The target is a WXG100 family type VII secretion protein from Nocardioides, or possibly one domain of it. Its binding site lies mostly along helices, with a short loop between them.

Target sequence: MGDGERFELWERAMVDVAAQWDHLARVLGESRREADAWPEPLSGLGAEVGDDLAAWEGAATRWASGMRGLVDDVAGVEADVVADLARLARRVWP

Starting design, a 78-residue minibinder: SSLGPYKSISELARAILAPILRIIDAIEGAGMPPEPRDRIIHWLEDLIEFFEENNDGSEEVENAIKTFKKKLKELKAQ

The two are predicted to dock like this:
Amino acid sequence: MGDGERFELWERAMVDVAAQWDHLARVLGESRREADAWPEPLSGLGAEVGDDLAAWEGAATRWASGMRGLVDDVAGVEADVVADLARLARRVWP
Amino acid sequence: SSLGPYKSISELARAILAPILRIIDAIEGAGMPPEPRDRIIHWLEDLIEFFEENNDGSEEVENAIKTFKKKLKELKAQ
Repeated sequence: MGDGERFELWERAMVDVAAQWDHLARVLGESRREADAWPEPLSGLGAEVGDDLAAWEGAATRWASGMRGLVDDVAGVEADVVADLARLARRVWP
Repeated sequence: SSLGPYKSISELARAILAPILRIIDAIEGAGMPPEPRDRIIHWLEDLIEFFEENNDGSEEVENAIKTFKKKLKELKAQ
């Protein structure tokens, strides 16, 4: 397996992880809306559940964004390295 | 009564059970971090107390209590 194929596998895995965190965030956000609608005998607990879900939704969103940012940063470095090697190759083999 | 859109404790139990399990399942998929685990334990304890105090004898309320207690035991064992 070449280095380009290894990076592509890693990139796909990391994008999949970011998508899983985004999915979690969506579930938590939808569940927050449901808990906000709980009737009066449970409205106090519903507010606590809603606050908890909002905090966890935010954390999941930040993790997904962080993972994507990492992928973008690594992809940029890899592209720069490939470009640098191409320039060096032209200097040696004109 | 003060059950909002729900006409009975049985209907409320049915409506709340699935969303709670969905939340727990989603967070378990993320590895069940300690802070969410402790918060969910608190939720389940309060829900169990509520449904036991308001138990109308229905299958729905009994099932909700049983299910919440099972999940509570699992989380406390972690």

All structures and binding outcomes here come from computation, with no experimental measurement behind them. The binder meets the site with an N-terminal loop and its first two helices. Every replacement is in the binder, and each mutant is built on and compared with the running best, initially the starting design.

## Mutant 1

Leu3Tyr with Arg22Gln is predicted to hurt binding. In the loop, Leu3 only grazes target Pro39 and Pro41, while tyrosine packs against Pro41. On helix 1, neutral glutamine gives up Arg22's salt bridge to target Glu34 and merely brushes Val27. The lost charge pair may outweigh the added packing.

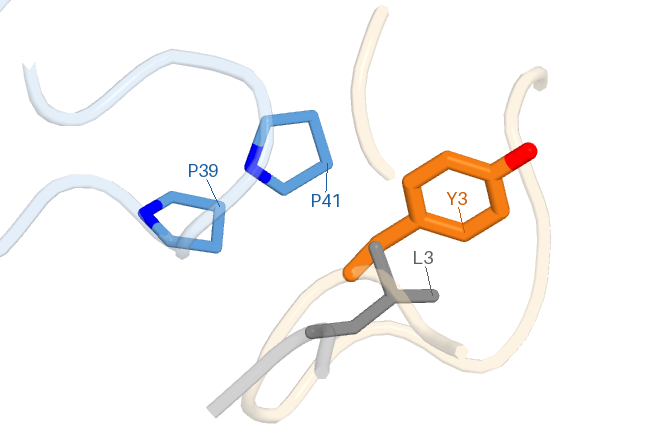
Leu3Tyr near target Pro39 and Pro41, with the old side chain gray, the new one orange and target residues blue. These views use one predicted model apiece and draw its polar contacts as dashes; the text follows the consensus of the predictions, so the two can differ.

## Mutant 2

Leu12Trp with Phe50Ile is expected to weaken binding greatly. On helix 1, tryptophan keeps Leu12's contacts with target Pro39 and Leu42 and adds Trp38. On helix 2, isoleucine keeps Phe50's contacts with target Pro41 and Leu42 and adds Leu45. Binder Leu47 loses target Leu42, however, so the new shapes may disturb neighboring packing.

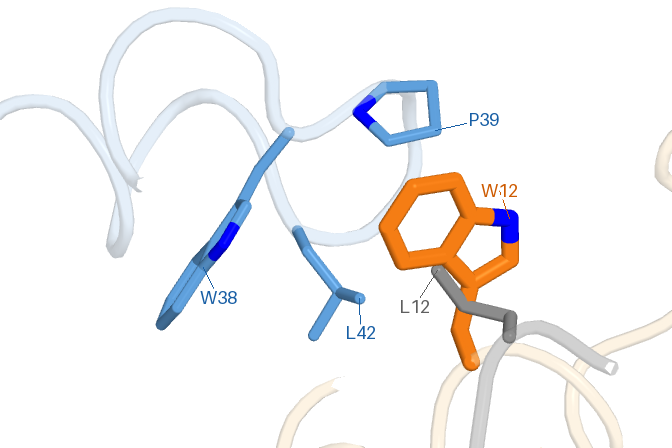
Leu12Trp beside target Trp38, Pro39 and Leu42.

## Mutant 3

Arg39Asn with Ile40Phe severely impairs computed binding. In the running best, both helix 2 residues pack on target Trp56, and Arg39 forms salt bridges with target Glu48 and Asp52. The mutant has no reliable modelled pose. Asparagine lacks arginine's reach and charge, and phenylalanine may crowd the tryptophan.

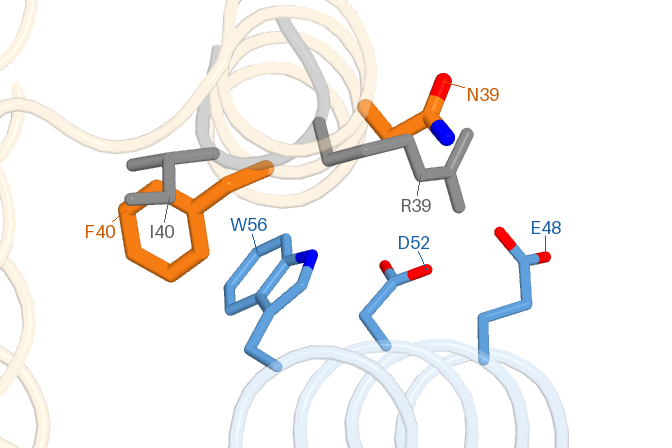
Arg39Asn and Ile40Phe laid onto the earlier pose, with target Glu48, Asp52 and Trp56.

## Mutant 4

Asp46Gln with Phe50Leu neither helps nor hurts predicted binding. On helix 2, glutamine keeps Asp46's packing on target Leu45 and removes a negative charge near Glu48. Leu50 holds target Leu42 but trades Pro41 for Leu45. Binder Ile9 picks up target Pro41, while binder Leu47 loses Leu42. Gains and losses may simply cancel.

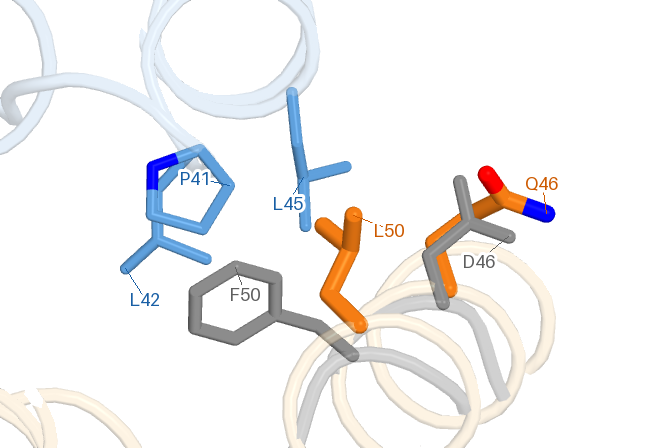
Phe50Leu and Asp46Gln with target Pro41, Leu42 and Leu45.

## Mutant 5

Leu12Ile with Trp43Lys is expected to weaken binding sharply. Trp43, on helix 2, lies across target Val49, Asp52, Leu53 and Trp56 and hydrogen-bonds to Asp52. Lysine could pair with the acid but cannot reproduce that broad ring, which may be why no convincing pose emerges. The altered branching at position 12, beside target Pro39 and Leu42, could also contribute.

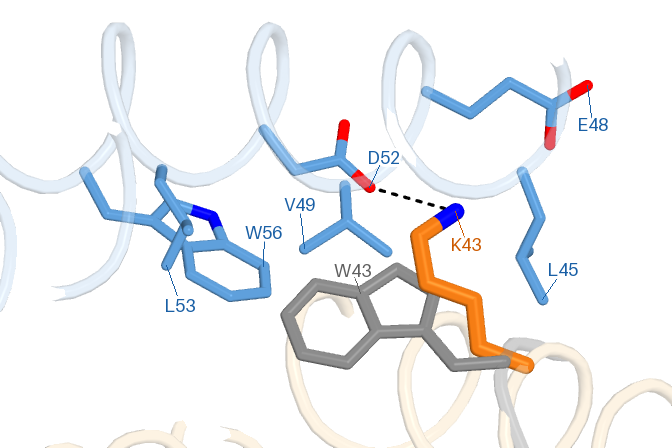
Trp43Lys among target Val49, Asp52, Leu53 and Trp56.

## Mutant 6

Tyr6Phe with Arg39Phe is predicted to impair binding greatly, and the complex cannot be modelled with confidence. Loop residue Tyr6, which packs on target Pro39, loses only its hydroxyl. The likelier cause is position 39, where an uncharged ring cannot form salt bridges with target Glu48 and Asp52.

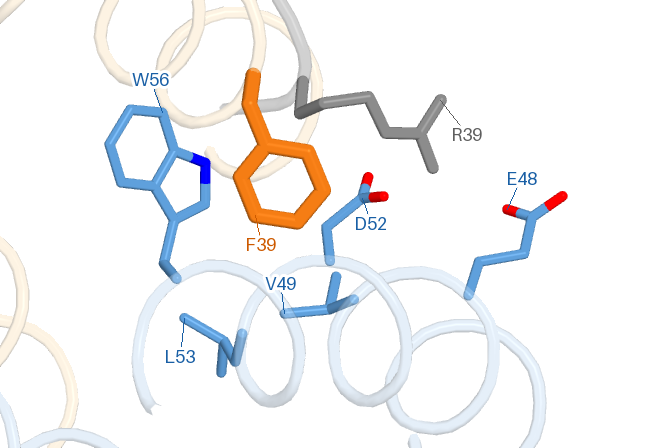
Arg39Phe near target Glu48, Asp52 and Trp56.

## Mutant 7

Ile23Val with Ala30Met is predicted to help binding. On helix 1, the smaller valine keeps target Leu53 and releases Ser31. Ala30 reaches only target Trp21, whereas methionine also covers Gln20 and Leu24, and binder Leu47 gains target Trp38. Filling the space at position 30 is a plausible benefit, though its effect is not isolated. Both replacements enter the running best.

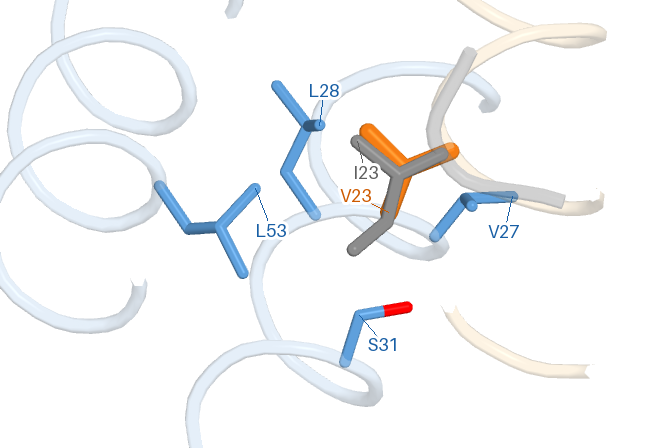
Ile23Val near target Ser31 and Leu53.

## Mutant 8

Pro36Leu with Ile40Tyr is expected to weaken binding severely. Both original helix 2 residues rest against target Trp56, and enlarging them together leaves no dependable pose. As in mutant 3, an aromatic ring at position 40 may be too bulky.

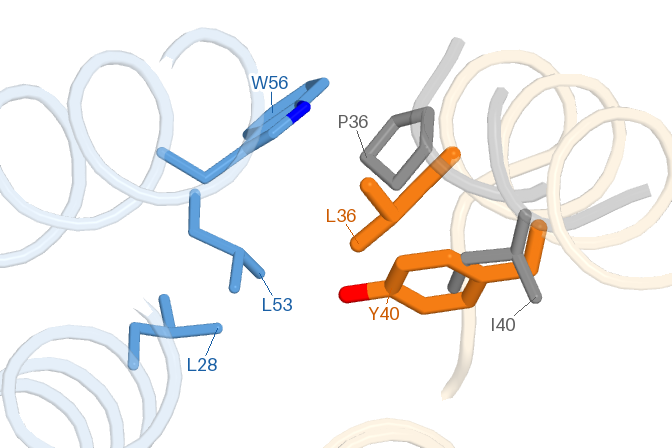
Pro36Leu and Ile40Tyr with target Leu28, Leu53 and Trp56.

## Mutant 9

Leu12Tyr with Arg39Tyr greatly impairs modelled binding, leaving the binder's placement uncertain. Tyrosine can hydrogen-bond, but it cannot supply Arg39's positive charge to target Glu48 and Asp52. A larger side chain at position 12 may also fit poorly beside target Pro39.

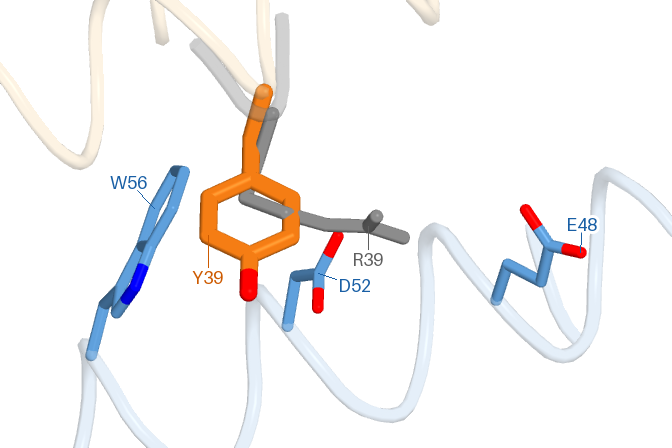
Arg39Tyr near target Glu48, Asp52 and Trp56.

## Mutant 10

Met30Phe with Asp46Lys helps predicted binding. Phenylalanine covers target Gln20, Trp21 and Leu24 as methionine does, but with a flat, rigid surface. Lysine retains the packing on target Leu45 and puts positive charge where aspartate sat close to Glu48, although no salt bridge appears. Either change could be responsible, and both are carried forward.

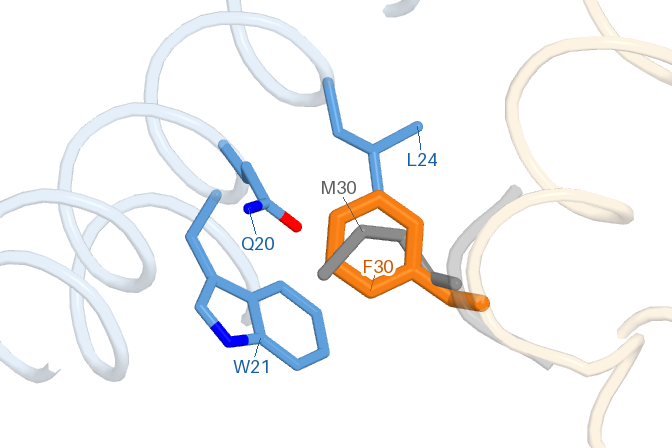
Met30Phe against target Gln20, Trp21 and Leu24.

## Mutant 11

Leu12Ile with Trp43Tyr is expected to weaken binding. Ile12 still packs on target Pro39. Tyr43 keeps target Val49, Trp56 and the hydrogen bond to Asp52 but loses Leu53, and binder Ile40 slips off Trp56. Since mutant 5 shares Leu12Ile and fares much worse, tyrosine appears a better substitute than lysine at position 43.

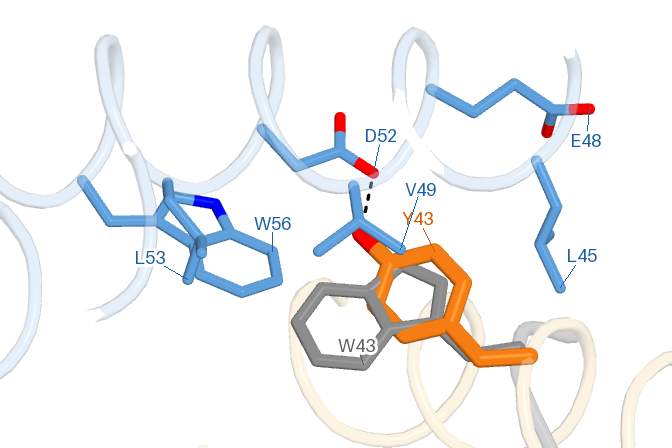
Trp43Tyr among target Val49, Asp52, Leu53 and Trp56.

## Mutant 12

Leu3Met with Ile40Met impairs computed binding. Position 3 still only skims target Pro39 and Pro41, and Met40 still packs on Trp56. Elsewhere, binder Ala26 loses target Val27 and binder Glu35 stops packing on Trp56. Flexible methionine may brace this region less well than branched isoleucine.

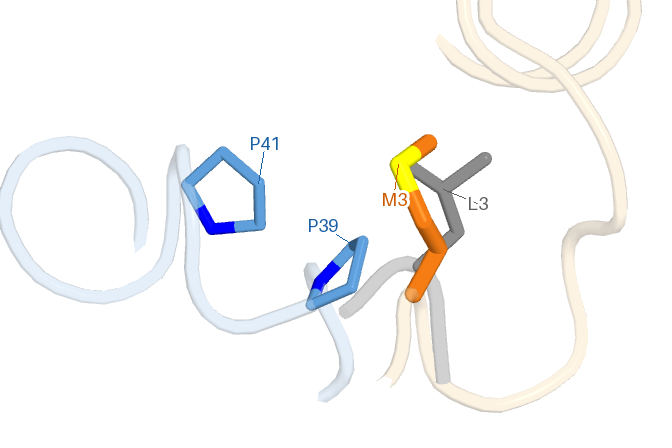
Leu3Met near target Pro39 and Pro41.

## Mutant 13

Ala26Lys with Leu47Lys is predicted to hurt binding severely, with no trustworthy pose. Ala26 on helix 1 touches target Val27, and Leu47 on helix 2 nestles among target Trp38, Leu42 and Leu45. Both replacements bring charge to nonpolar surfaces, likely at a high cost if it becomes buried.

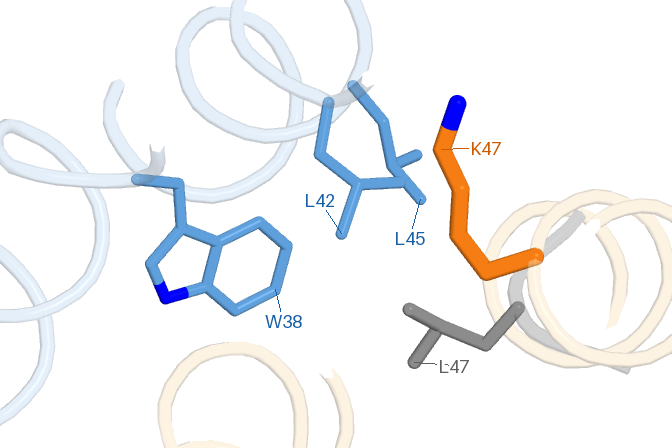
Leu47Lys laid onto the earlier pose, with target Trp38, Leu42 and Leu45.

## Mutant 14

Gly4Ala with Leu47Tyr is expected to weaken binding greatly. Loop residue Gly4 grazes target Pro39, while alanine makes no lasting contact. Tyr47 keeps target Leu42 and Leu45 but exchanges Trp38 for Val49. Binder Pro19 loses target Glu34, and binder Glu35 loses its hydrogen bond to Trp56 while moving away from the like-charged Asp52. These distant changes suggest that the larger ring shifts the binder.

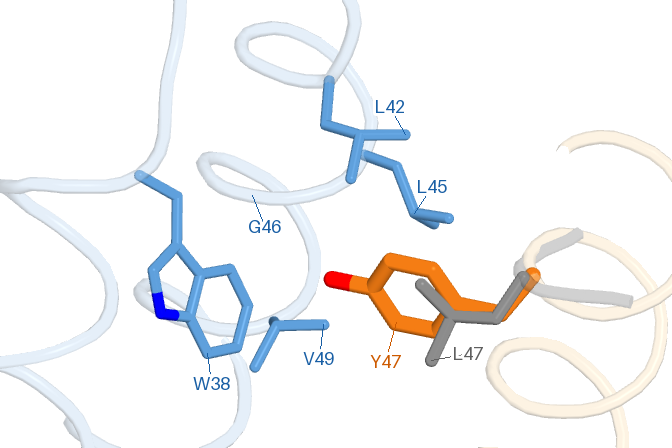
Leu47Tyr among target Trp38, Leu42, Leu45 and Val49.

## Mutant 15

Tyr6Ile with Leu47Phe impairs modelled binding. Ile6 loses tyrosine's packing on target Pro39. Phe47 holds target Trp38 and Leu45 but loses Leu42, which binder Ile16 picks up. Binder Glu35 again moves away from target Asp52. Even without a hydroxyl, a ring may suit position 47 less than leucine, though the lost loop contact could also explain the decline.

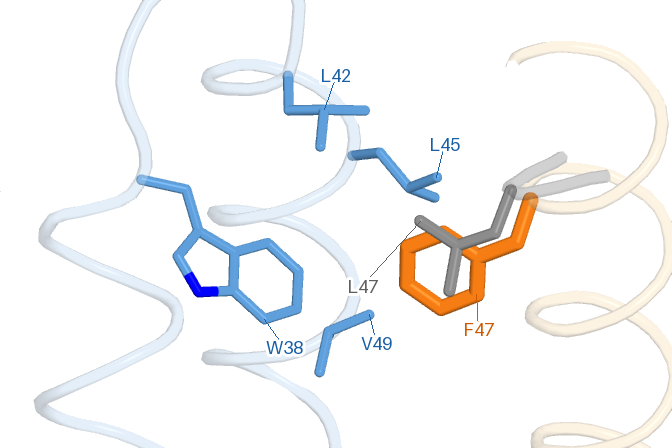
Leu47Phe among target Trp38, Leu42 and Leu45.

## Mutant 16

Ile20Val with Arg22Lys neither helps nor hurts predicted binding. On helix 1, valine preserves the contact with target Trp38. Lysine packs on target Val27, as arginine does in the running best, and moves the salt bridge from Glu34 to Glu30. Together with mutant 1, this suggests that positive charge matters more here than which glutamate it meets.

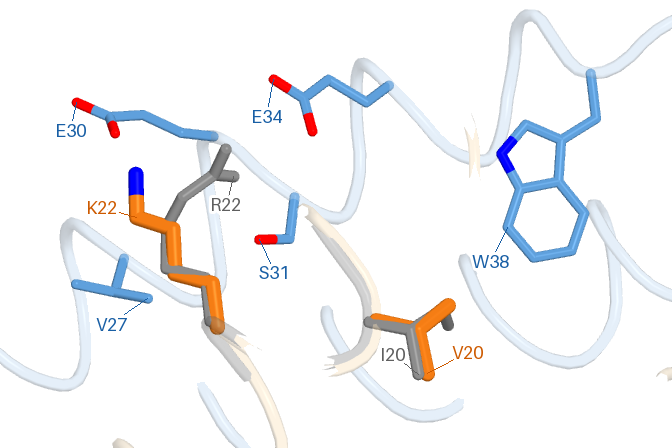
Arg22Lys and Ile20Val with target Val27, Glu30, Glu34 and Trp38.

## Mutant 17

Val23Ile with Phe30Ala is expected to weaken binding. Both restore starting residues. Ile23 regains target Ser31 alongside Leu53, but Ala30 gives up Gln20 and Leu24, retaining only Trp21. Binder Glu35 also stops packing on target Trp56. The result fits a preference for bulk at position 30, without separating it from position 23.

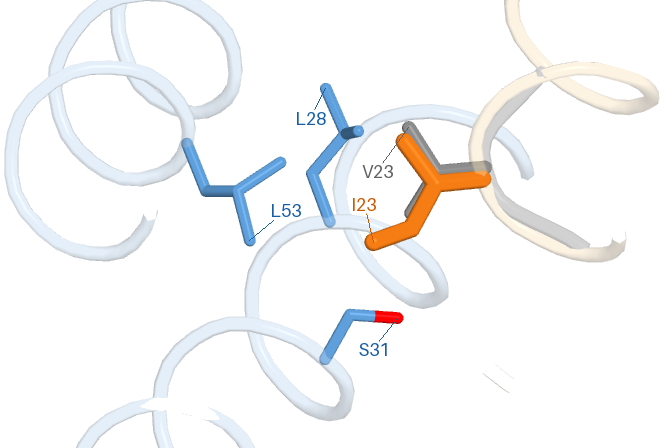
Val23Ile near target Leu28, Ser31 and Leu53.

## Mutant 18

Pro19Met with Pro36Val is predicted to improve binding. Pro19 packs only on target Glu34, while methionine extends to Ser31 and Trp38, a contact that binder Ile20 now loses. Val36 stays on target Trp56. Binder Glu35 loses both its hydrogen bond to Trp56 and its unfavorable closeness to Asp52. Broader packing may help, as may replacing prolines, which lack the backbone NH used in helical hydrogen bonds. Both replacements are kept.

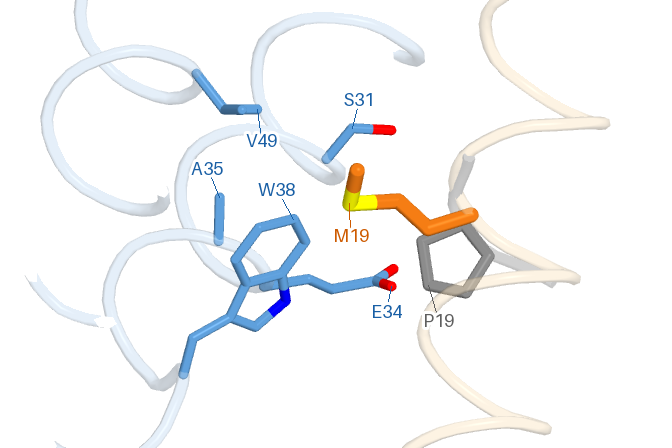
Pro19Met against target Ser31, Glu34 and Trp38.

## The final design

Mutant 18 is the overall best, with a confidently modelled interface and far better predicted binding than the start. It carries Pro19Met, Ile23Val, Ala30Phe, Pro36Val and Asp46Lys.

Final sequence: SSLGPYKSISELARAILAMILRVIDAIEGFGMPPEVRDRIIHWLEKLIEFFEENNDGSEEVENAIKTFKKKLKELKAQ

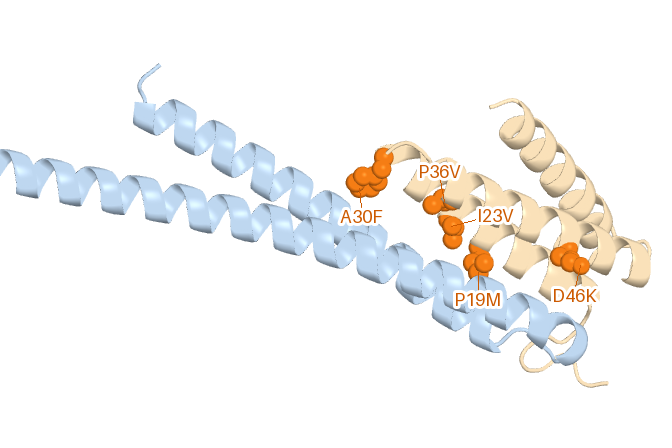
The final complex, with the target pale blue, the binder pale orange and side chains changed from the start as orange spheres.

Because replacements come in pairs, the preferences at single positions are inferences. The predictions favor closely fitted nonpolar packing bordered by positive charge. On binder helix 2, that means tryptophan at 43 across target Val49, Leu53 and Trp56, leucine at 47 against Trp38 and Leu45, and compact side chains at 36 and 40 against Trp56. Arginine at 39 pairs with target Glu48 and Asp52, lysine suits 46, and Phe50 covers target Pro41 and Leu42.

On helix 1, the predictions favor leucine at 12, methionine at 19 reaching target Trp38, arginine or lysine at 22, and valine at 23 together with a large hydrophobic residue at 30 over target Trp21 and Leu24. They argue against removing the charge at 22 or 39, shrinking Trp43, placing rings at 12, 40 or 47, and burying lysine in the nonpolar patches.